Reading mutations in a nanobody designed against a HEPN domain-containing protein

The target is a HEPN domain-containing protein: MVATDRVKEIFTDARSLQDDALRRLDQGDIRDAAEKAWCATRRATDDLAVARTGEEPHTTARTSNDDDALASRDNSIKPLVGRYYSRISQLHGSCFYDGICNEETERRIHQTIDYIRDAEALTA

The binder starts as this nanobody: QVQLQESGGGLVQPGGSLRLSCAASGFTSDRYLDSWVRQAPGEGREWVSDILWDGSHTFYADSVKGRFTIARDNVKNTLYLLMDSLKSDDTAVYYCARVVFSPDYYRITSRHWGQGTQVTVSS

Predicted complex (target, then binder):
């Protein structure tokens, strides 16, 4: 019960970033929208890792830089791996940094809520 | 020092096939995502396909699904795009690109482009 409430709270921030991405897209600012959608993707992935490991940011073994902790996170994000890397490449790299933004970029921005939903479902 | 070099482009009739290659050299990272991106005359660049470093995940734009196949040979450090059922709309310069990830897989450290290879589907 308590862990479930904390997980929902953490994913709220990822959803807020996605809402901001959609607002920026509506304003015609696709580069900023893509970066916000990437931030939402990264946040949802971090949220999944935290939920699965049980570690808080201020108490996490990650501050001790342990490769075993990173491997644990890799296991928890494994079902999303391809989508995560495709999203960082296309939203953050191609669109935000390189200015190469198109209809596929817009589709990925809209699909960010599906990524967040799937990440939250994997906390079970 | 790092290099991506495309080859295999050419002139082909509609309905034909081509295989593009992209040789990668000088890279030291073992975590990256490779892409094919194309640019038709007078148009912006259009993403075509992605493949993860180990070949475990592939992605395709809707415009090429079922006709194109991305693959890689990690022994040769070579990326491939097998293009079947080619249409005049596939005429473009095709680029390979590589995004290199940080050791923790959460950041891009660099992005690299090849110089492109021309594919022309006869009109």
């Amino acid at each position: 019960m308590v862990a479930t409430d904390r997980v929902k709270e953490i994913f709220t921030d990822a959803r807020s970033l996605q809402d901001d991405a959609l607002r920026r897209l509506d304003q015609g600012d696709i580069r900023d929208a893509a970066e916000k959608a990437w931030c939402a993707t990264r946040r949802a992935t971090d949220d999944l890792a935290v939920a699965r490991t049980g570690e808080e940011p201020h108490t996490t073994a990650r501050t001790s830089n342990d490769d075993d902790a990173l491997a644990s996170r890799d296991n928890s994000i494994k079902p999303l791996v391809g989508r995560y890397y495709s999203r960082i490449s296309q939203l953050h790299g191609s669109c935000f940094y390189d200015g190469i933004c198109n209809e596929e970029t817009e589709r990925r921005i809209h699909q960010t809520i599906d990524y967040i939903r799937d990440a939250e479902a994997l906390t079970a | 020092q790092v290099q991506l070099q495309e080859s295999g482009g050419g002139l082909v009739q509609p309905g034909g096939s081509l295989r593009l290659s992209c040789a990668a050299s000088g890279f030291t990272s073992d975590r990256y995502l490779d892409s094919w991106v194309r640019q038709a005359p007078g148009e912006g660049r259009e993403w075509v396909s992605d493949i993860l470093w180990d070949g475990s995940h592939t992605f395709y734009a809707d415009s090429v699904k079922g006709r194109f196949t991305i693959a890689r040979d990690n022994v040769k450090n070579t990326l491939y795009l097998l293009m079947d059922s080619l249409k005049s709309d596939d005429t473009a310069v095709y680029y390979c690109a590589r995004v290199v990830f940080s050791p923790d897989y959460y950041r891009i450290t660099s992005r690299h482009w090849g110089q492109g290879t021309q594919v022309t589907v006869s009109s």

The site is mostly helical. It includes the target's aromatic Y84, Y85, H92 and Y97, aliphatic I88, polar S89, Q90 and S94, and charged R42 and D98, with I100 in a loop. Numbering runs sequentially along each chain, without an antibody scheme, and CDR1, CDR2 and CDR3 are the nanobody's variable loops.

Every structure and every change in binding here is predicted, not measured. Each mutant is made from the best design so far, called the template, and compared with it. All mutations are in the binder. The first template is the starting nanobody, which cannot be placed reliably on the target.

Which way does predicted binding move with Y106T in CDR3?

Result: Nowhere; it stays about flat, and the template is unchanged. The threonine rests against target R42, but the original tyrosine has no dependable contacts to compare with this.

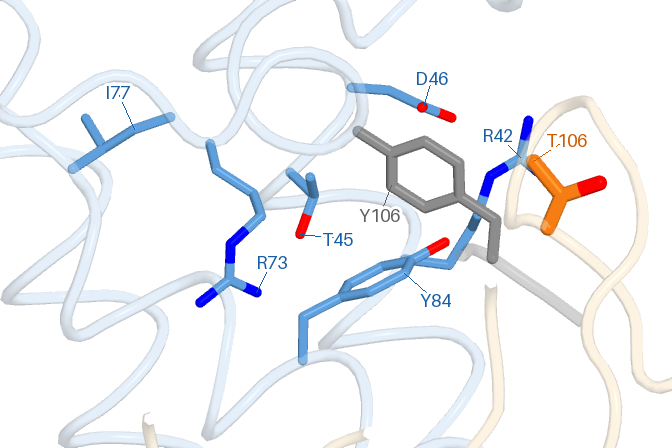
Y106T near target R42, D46 and Y84, with the old side chain gray, the new one orange and target residues blue. Dashes in these pictures mark polar contacts in a single prediction; the description keeps to bonds found in a majority of the models.

After Y105V/R111N, both in CDR3, is the binder expected to attach better?

Result: No, it is predicted to attach less well. An aromatic ring and a positive charge are removed together, and with the complex still uncertain, no contact explains the decline.

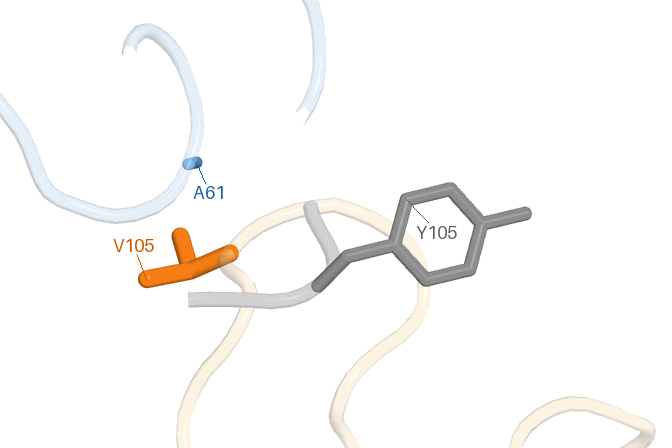
Y105V near target A61, with the old binder laid onto the new pose.

Would Y105D/R111Y be a gain or a loss for binding?

Result: A predicted loss. The same positions now take an acid and an aromatic ring, making CDR3 more negative. No clear binding arrangement emerges, and this pair is also dropped.

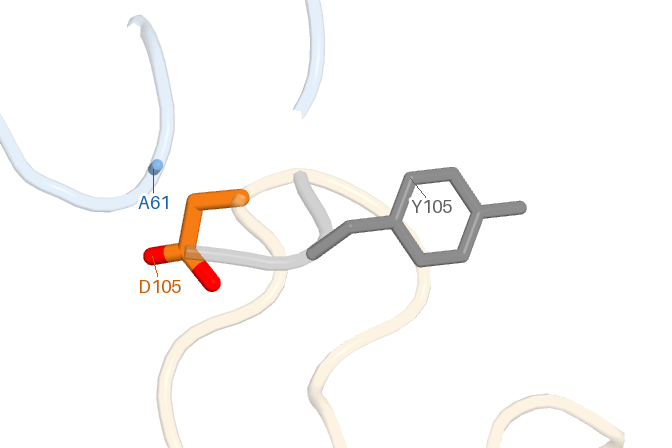
Y105D near target A61, with the old binder overlaid on the new pose.

In which direction does H57L, in CDR2, move modelled binding?

Result: Downward. Leucine replaces a polar ring with a side chain that cannot hydrogen-bond, but the structures are too uncertain to show whether that matters. H57 stays.

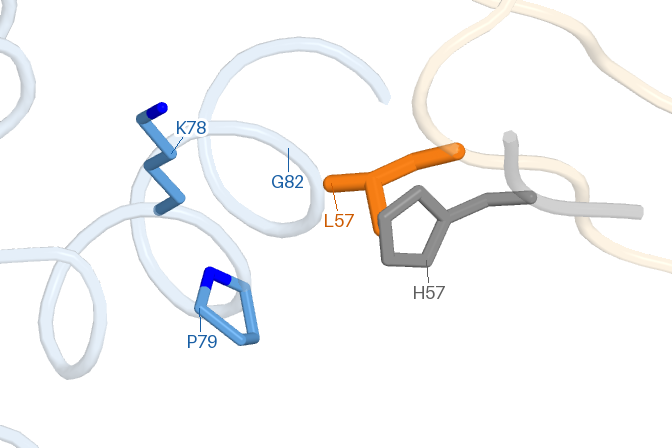
H57L beside target K78, P79 and G82.

Does Y105F/I108Y, in CDR3, help the binder attach?

Result: No, predicted binding is about as before. Position 105 loses its hydroxyl and 108 gains an aromatic ring, yet the nanobody's placement remains unresolved. Neither mutation is kept.

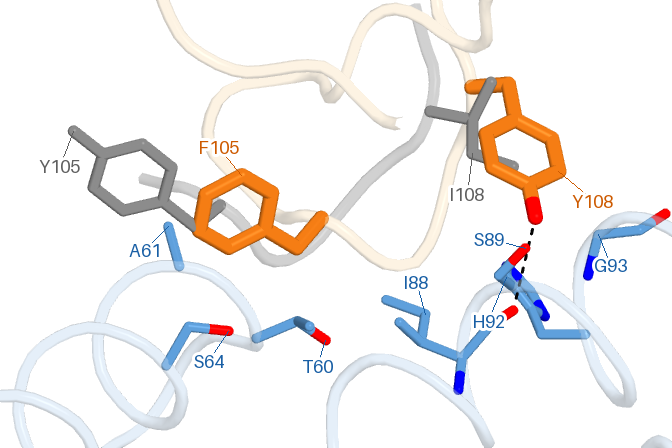
Y105F/I108Y near target S64, I88 and H92, with the old binder laid onto the new pose.

Is D50S/Y105V/I108D a gain or a loss?

Result: A computed loss, so the template stands. CDR2 gives up an acid, while CDR3 loses a ring and trades a hydrophobic side chain for an acid. There are no trustworthy contacts to separate these effects.

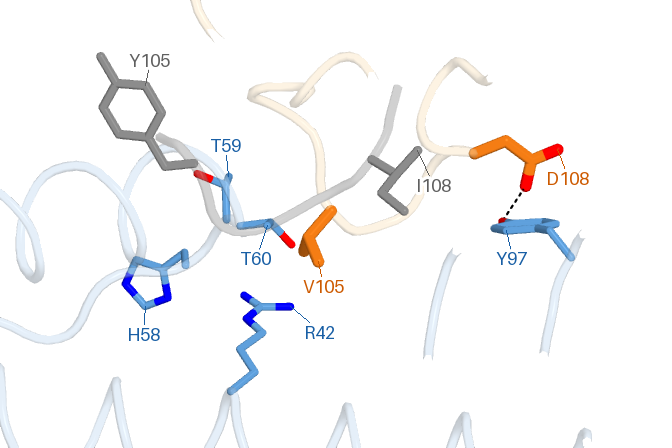
Y105V/I108D near target R42, T60 and Y97, with the old binder overlaid on the new pose.

Where does Y106S take predicted binding?

Result: It stays roughly level, and serine is not adopted. Like threonine, it is a small hydroxyl-bearing replacement for tyrosine, although this mutant has no well-defined position on the target.

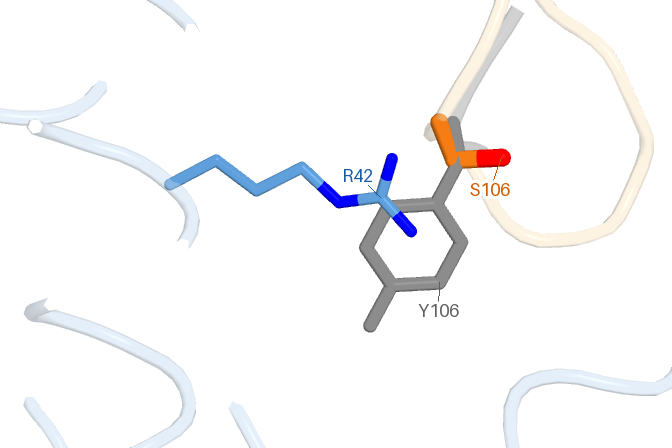
Y106S near target R42, with the old binder laid onto the new pose.

Does the binder attach better with Y105P?

Result: No, it is expected to attach about as before. Proline restricts the backbone, but the complex remains ill-defined and the starting nanobody is still the template.

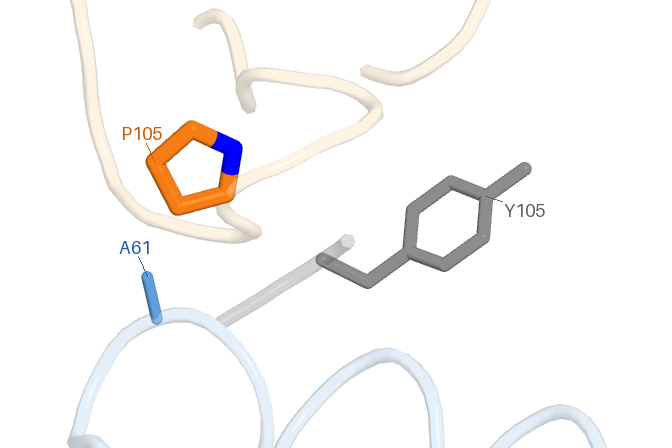
Y105P near target A61, with the old binder overlaid on the new pose.

Would Y105H/R107S, in CDR3, be a gain or a loss?

Result: A predicted gain, and this mutant becomes the template. The nanobody now has a defined placement. H105 packs against target S64 and Y85, hydrogen-bonds to Y85 and makes a backbone hydrogen bond with target Y84. S107 only grazes target I88. Histidine's compact polar ring may suit this tyrosine-rich surface, and removing a long, charged arginine may ease the approach, but neither mutation is tested alone.

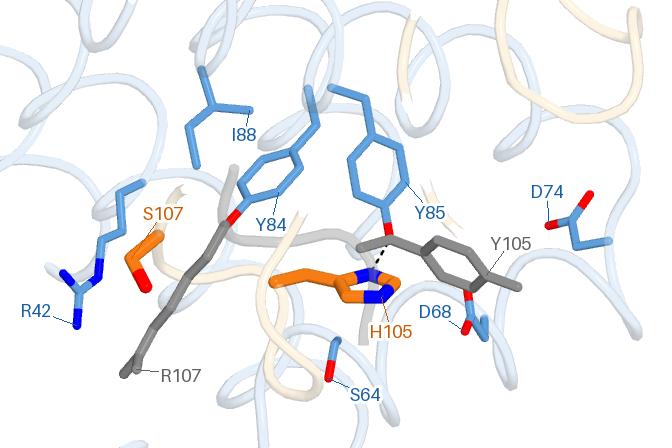
Y105H/R107S among target S64, Y84, Y85 and I88.

Which way does modelled binding move with W53L/H105Y/Y106H?

Result: Downward, and the template is retained. In the template, W53 of CDR2 and H105 both lie against target Y85, while Y106 contacts target R42, D46 and T63. The mutant can no longer be placed with confidence. Disturbing two partners of Y85 is a plausible cause, though the change at 106 may contribute.

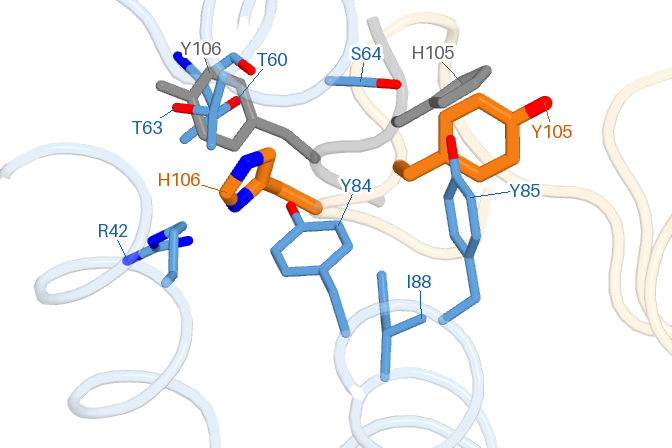
H105Y/Y106H near target R42, T63, Y84 and Y85.

On the template carrying H105 and S107, does Y106T make the binder attach better?

Result: Yes, it is predicted to attach better, and T106 is carried forward. Tyrosine touches target R42, D46 and T63 and hydrogen-bonds to D46, whereas threonine keeps only the packing against R42, so the contacts do not explain the gain. The same mutation is about neutral in the starting nanobody, which suggests that its value depends on its neighbours.

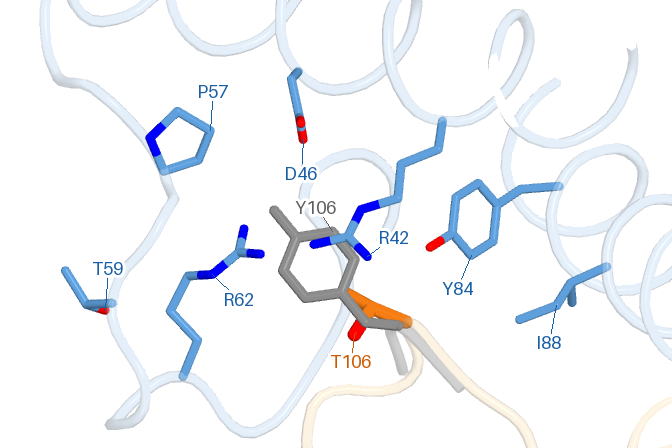
Y106T near target R42, D46 and Y84.

Is L33I, in CDR1, a gain or a loss?

Result: A large predicted gain, giving a new template. Leucine contacts target Y85 and S89, and isoleucine only Y85, but the interface shifts elsewhere. Binder R45 gains a hydrogen bond to the backbone of target D98, binder D50 gains one to target S89, and binder F59 meets target Y85. Meanwhile, binder S35 loses its hydrogen bond to target Q90, and binder W47 leaves target E104 and R108. Branching closer to the backbone may let the whole nanobody seat differently.

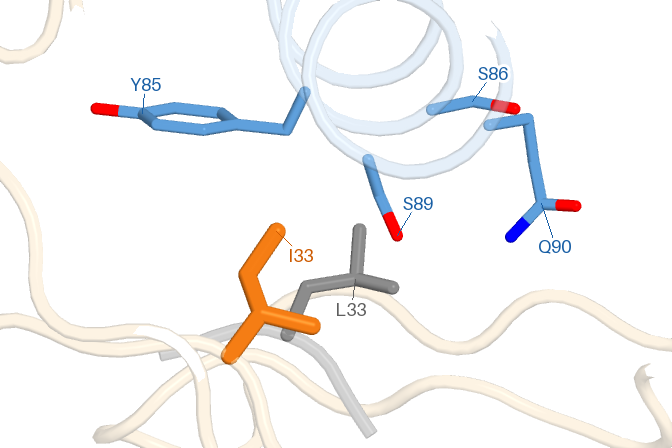
L33I beside target Y85, S86, S89 and Q90.

In which direction does D104L/R111H, in CDR3, move predicted binding?

Result: Steeply downward, and the pair is discarded. In the template, D104 forms a salt bridge with target R62 and a backbone hydrogen bond with target N65. R111 lies against target Y97 and forms a salt bridge with target D98. The mutant has no reliable placement. Removing two charge pairs at once could explain this, though each mutation's share is unknown.

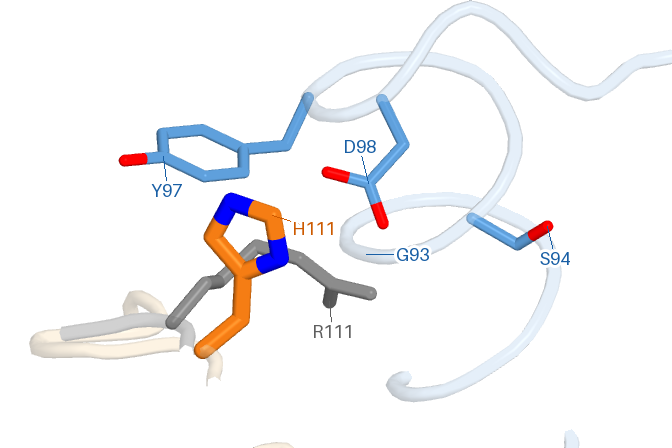
R111H near target G93, S94, Y97 and D98.

After V99K/F101L/S107G, all in CDR3, does the binder attach better?

Result: Yes, predicted binding improves, and all three join the template. V99 has no consistent contact, whereas K99 hydrogen-bonds to target S89 and S94 and packs against S89 and G93. L101 keeps phenylalanine's contact with target Y85 but not with I88. G107, like serine, only brushes target I88 and H92.

Elsewhere, binder I33 and I108 gain packing against target S89 and I88, respectively, while binder H57, F59 and D104 lose theirs against target V81, Y85 and R62. Lysine's long reach to two serines is an appealing explanation, but the combined mutant cannot establish it.

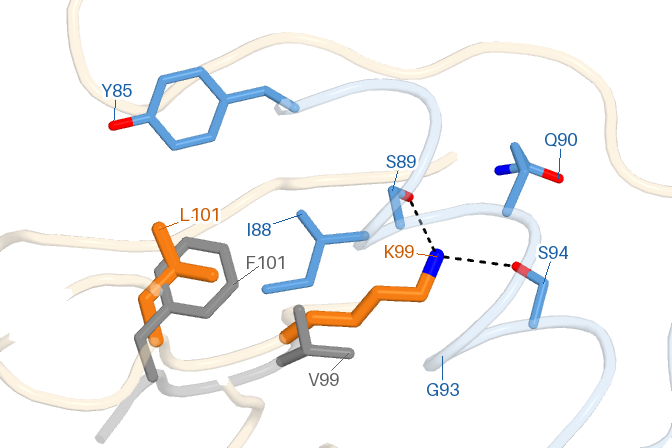
V99K/F101L among target Y85, I88, S89, G93 and S94.

Would F59Y/T106Y/I108F be a gain or a loss?

Result: Neither, as modelled, so the template stays. In CDR2, Y59 keeps the packing against target G82 and S86 and adds a hydrogen bond to the G82 backbone. Y106 still touches target R42 but trades threonine's backbone hydrogen bond there for a bond to target D46. F108 adds target G93 to its contacts with I88 and H92, while binder K99 and R111 lose packing against target G93 and D98, respectively. The additions and losses may offset each other.

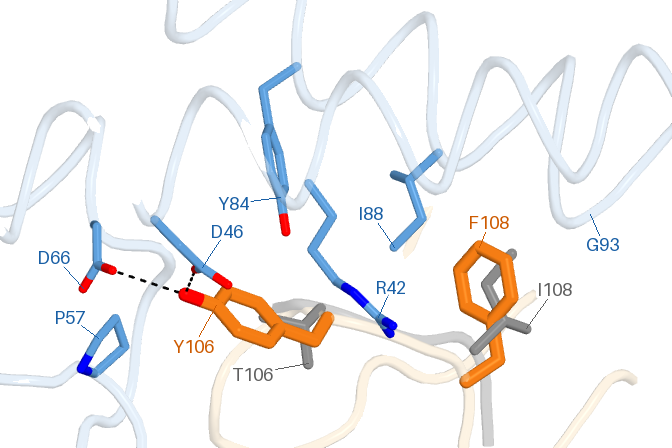
T106Y/I108F near target R42, D46, I88 and G93.

Where does predicted binding go with R111N alone?

Result: It stays about flat, and R111 is retained. Asparagine gives up the packing against target Y97 and D98 and replaces the D98 salt bridge with a hydrogen bond. A neutral polar contact therefore seems sufficient here. This does not pin the D104L/R111H loss on position 104, since both the replacement and the template differ.

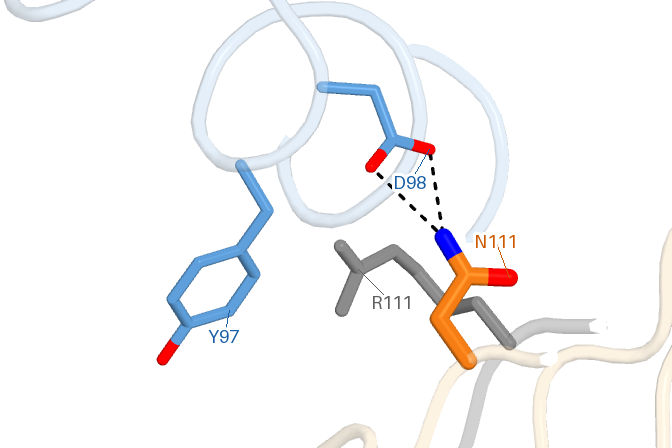
R111N beside target Y97 and D98.

The best design overall carries L33I/V99K/F101L/Y105H/Y106T/R107G. It has a confidently modelled interface and is predicted to bind far better than the start: QVQLQESGGGLVQPGGSLRLSCAASGFTSDRYIDSWVRQAPGEGREWVSDILWDGSHTFYADSVKGRFTIARDNVKNTLYLLMDSLKSDDTAVYYCARKVLSPDHTGITSRHWGQGTQVTVSS

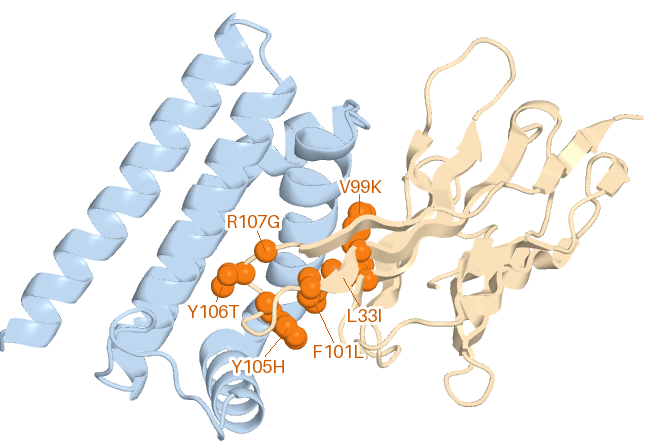
The whole final complex, with the target pale blue, the binder pale orange and side chains that differ from the start as orange spheres.

The predictions favor a binder that surrounds target Y85 with hydrophobic side chains, here I33, L52, W53 and L101, together with a hydrogen-bonding H105. Isoleucine at 33 has the strongest support from a single mutation. Threonine at 106, against target R42, also helps alone once H105 and S107 are present. Position 107 is small in every improved design, and hydrophobic I108 covers target I88 and H92.

Over the polar patch, the favored design supplies hydrogen bonds from D50 to target S89 and Q90, and from K99 to target S89 and S94. Either arginine or asparagine at 111 can serve target D98. Binder H57 and F59 lay their rings against target G82. The framework takes part too, with R45 and W113 against target I100, W47 against target Q90, and D62 in a salt bridge with target R107.

The predictions argue against removing the charges at 104 and 111 together, or replacing W53 and H105 along with position 106, and leucine at 57 is unfavorable in the starting nanobody. Enlarging positions 59, 106 and 108 together brings new contacts but no expected gain in binding.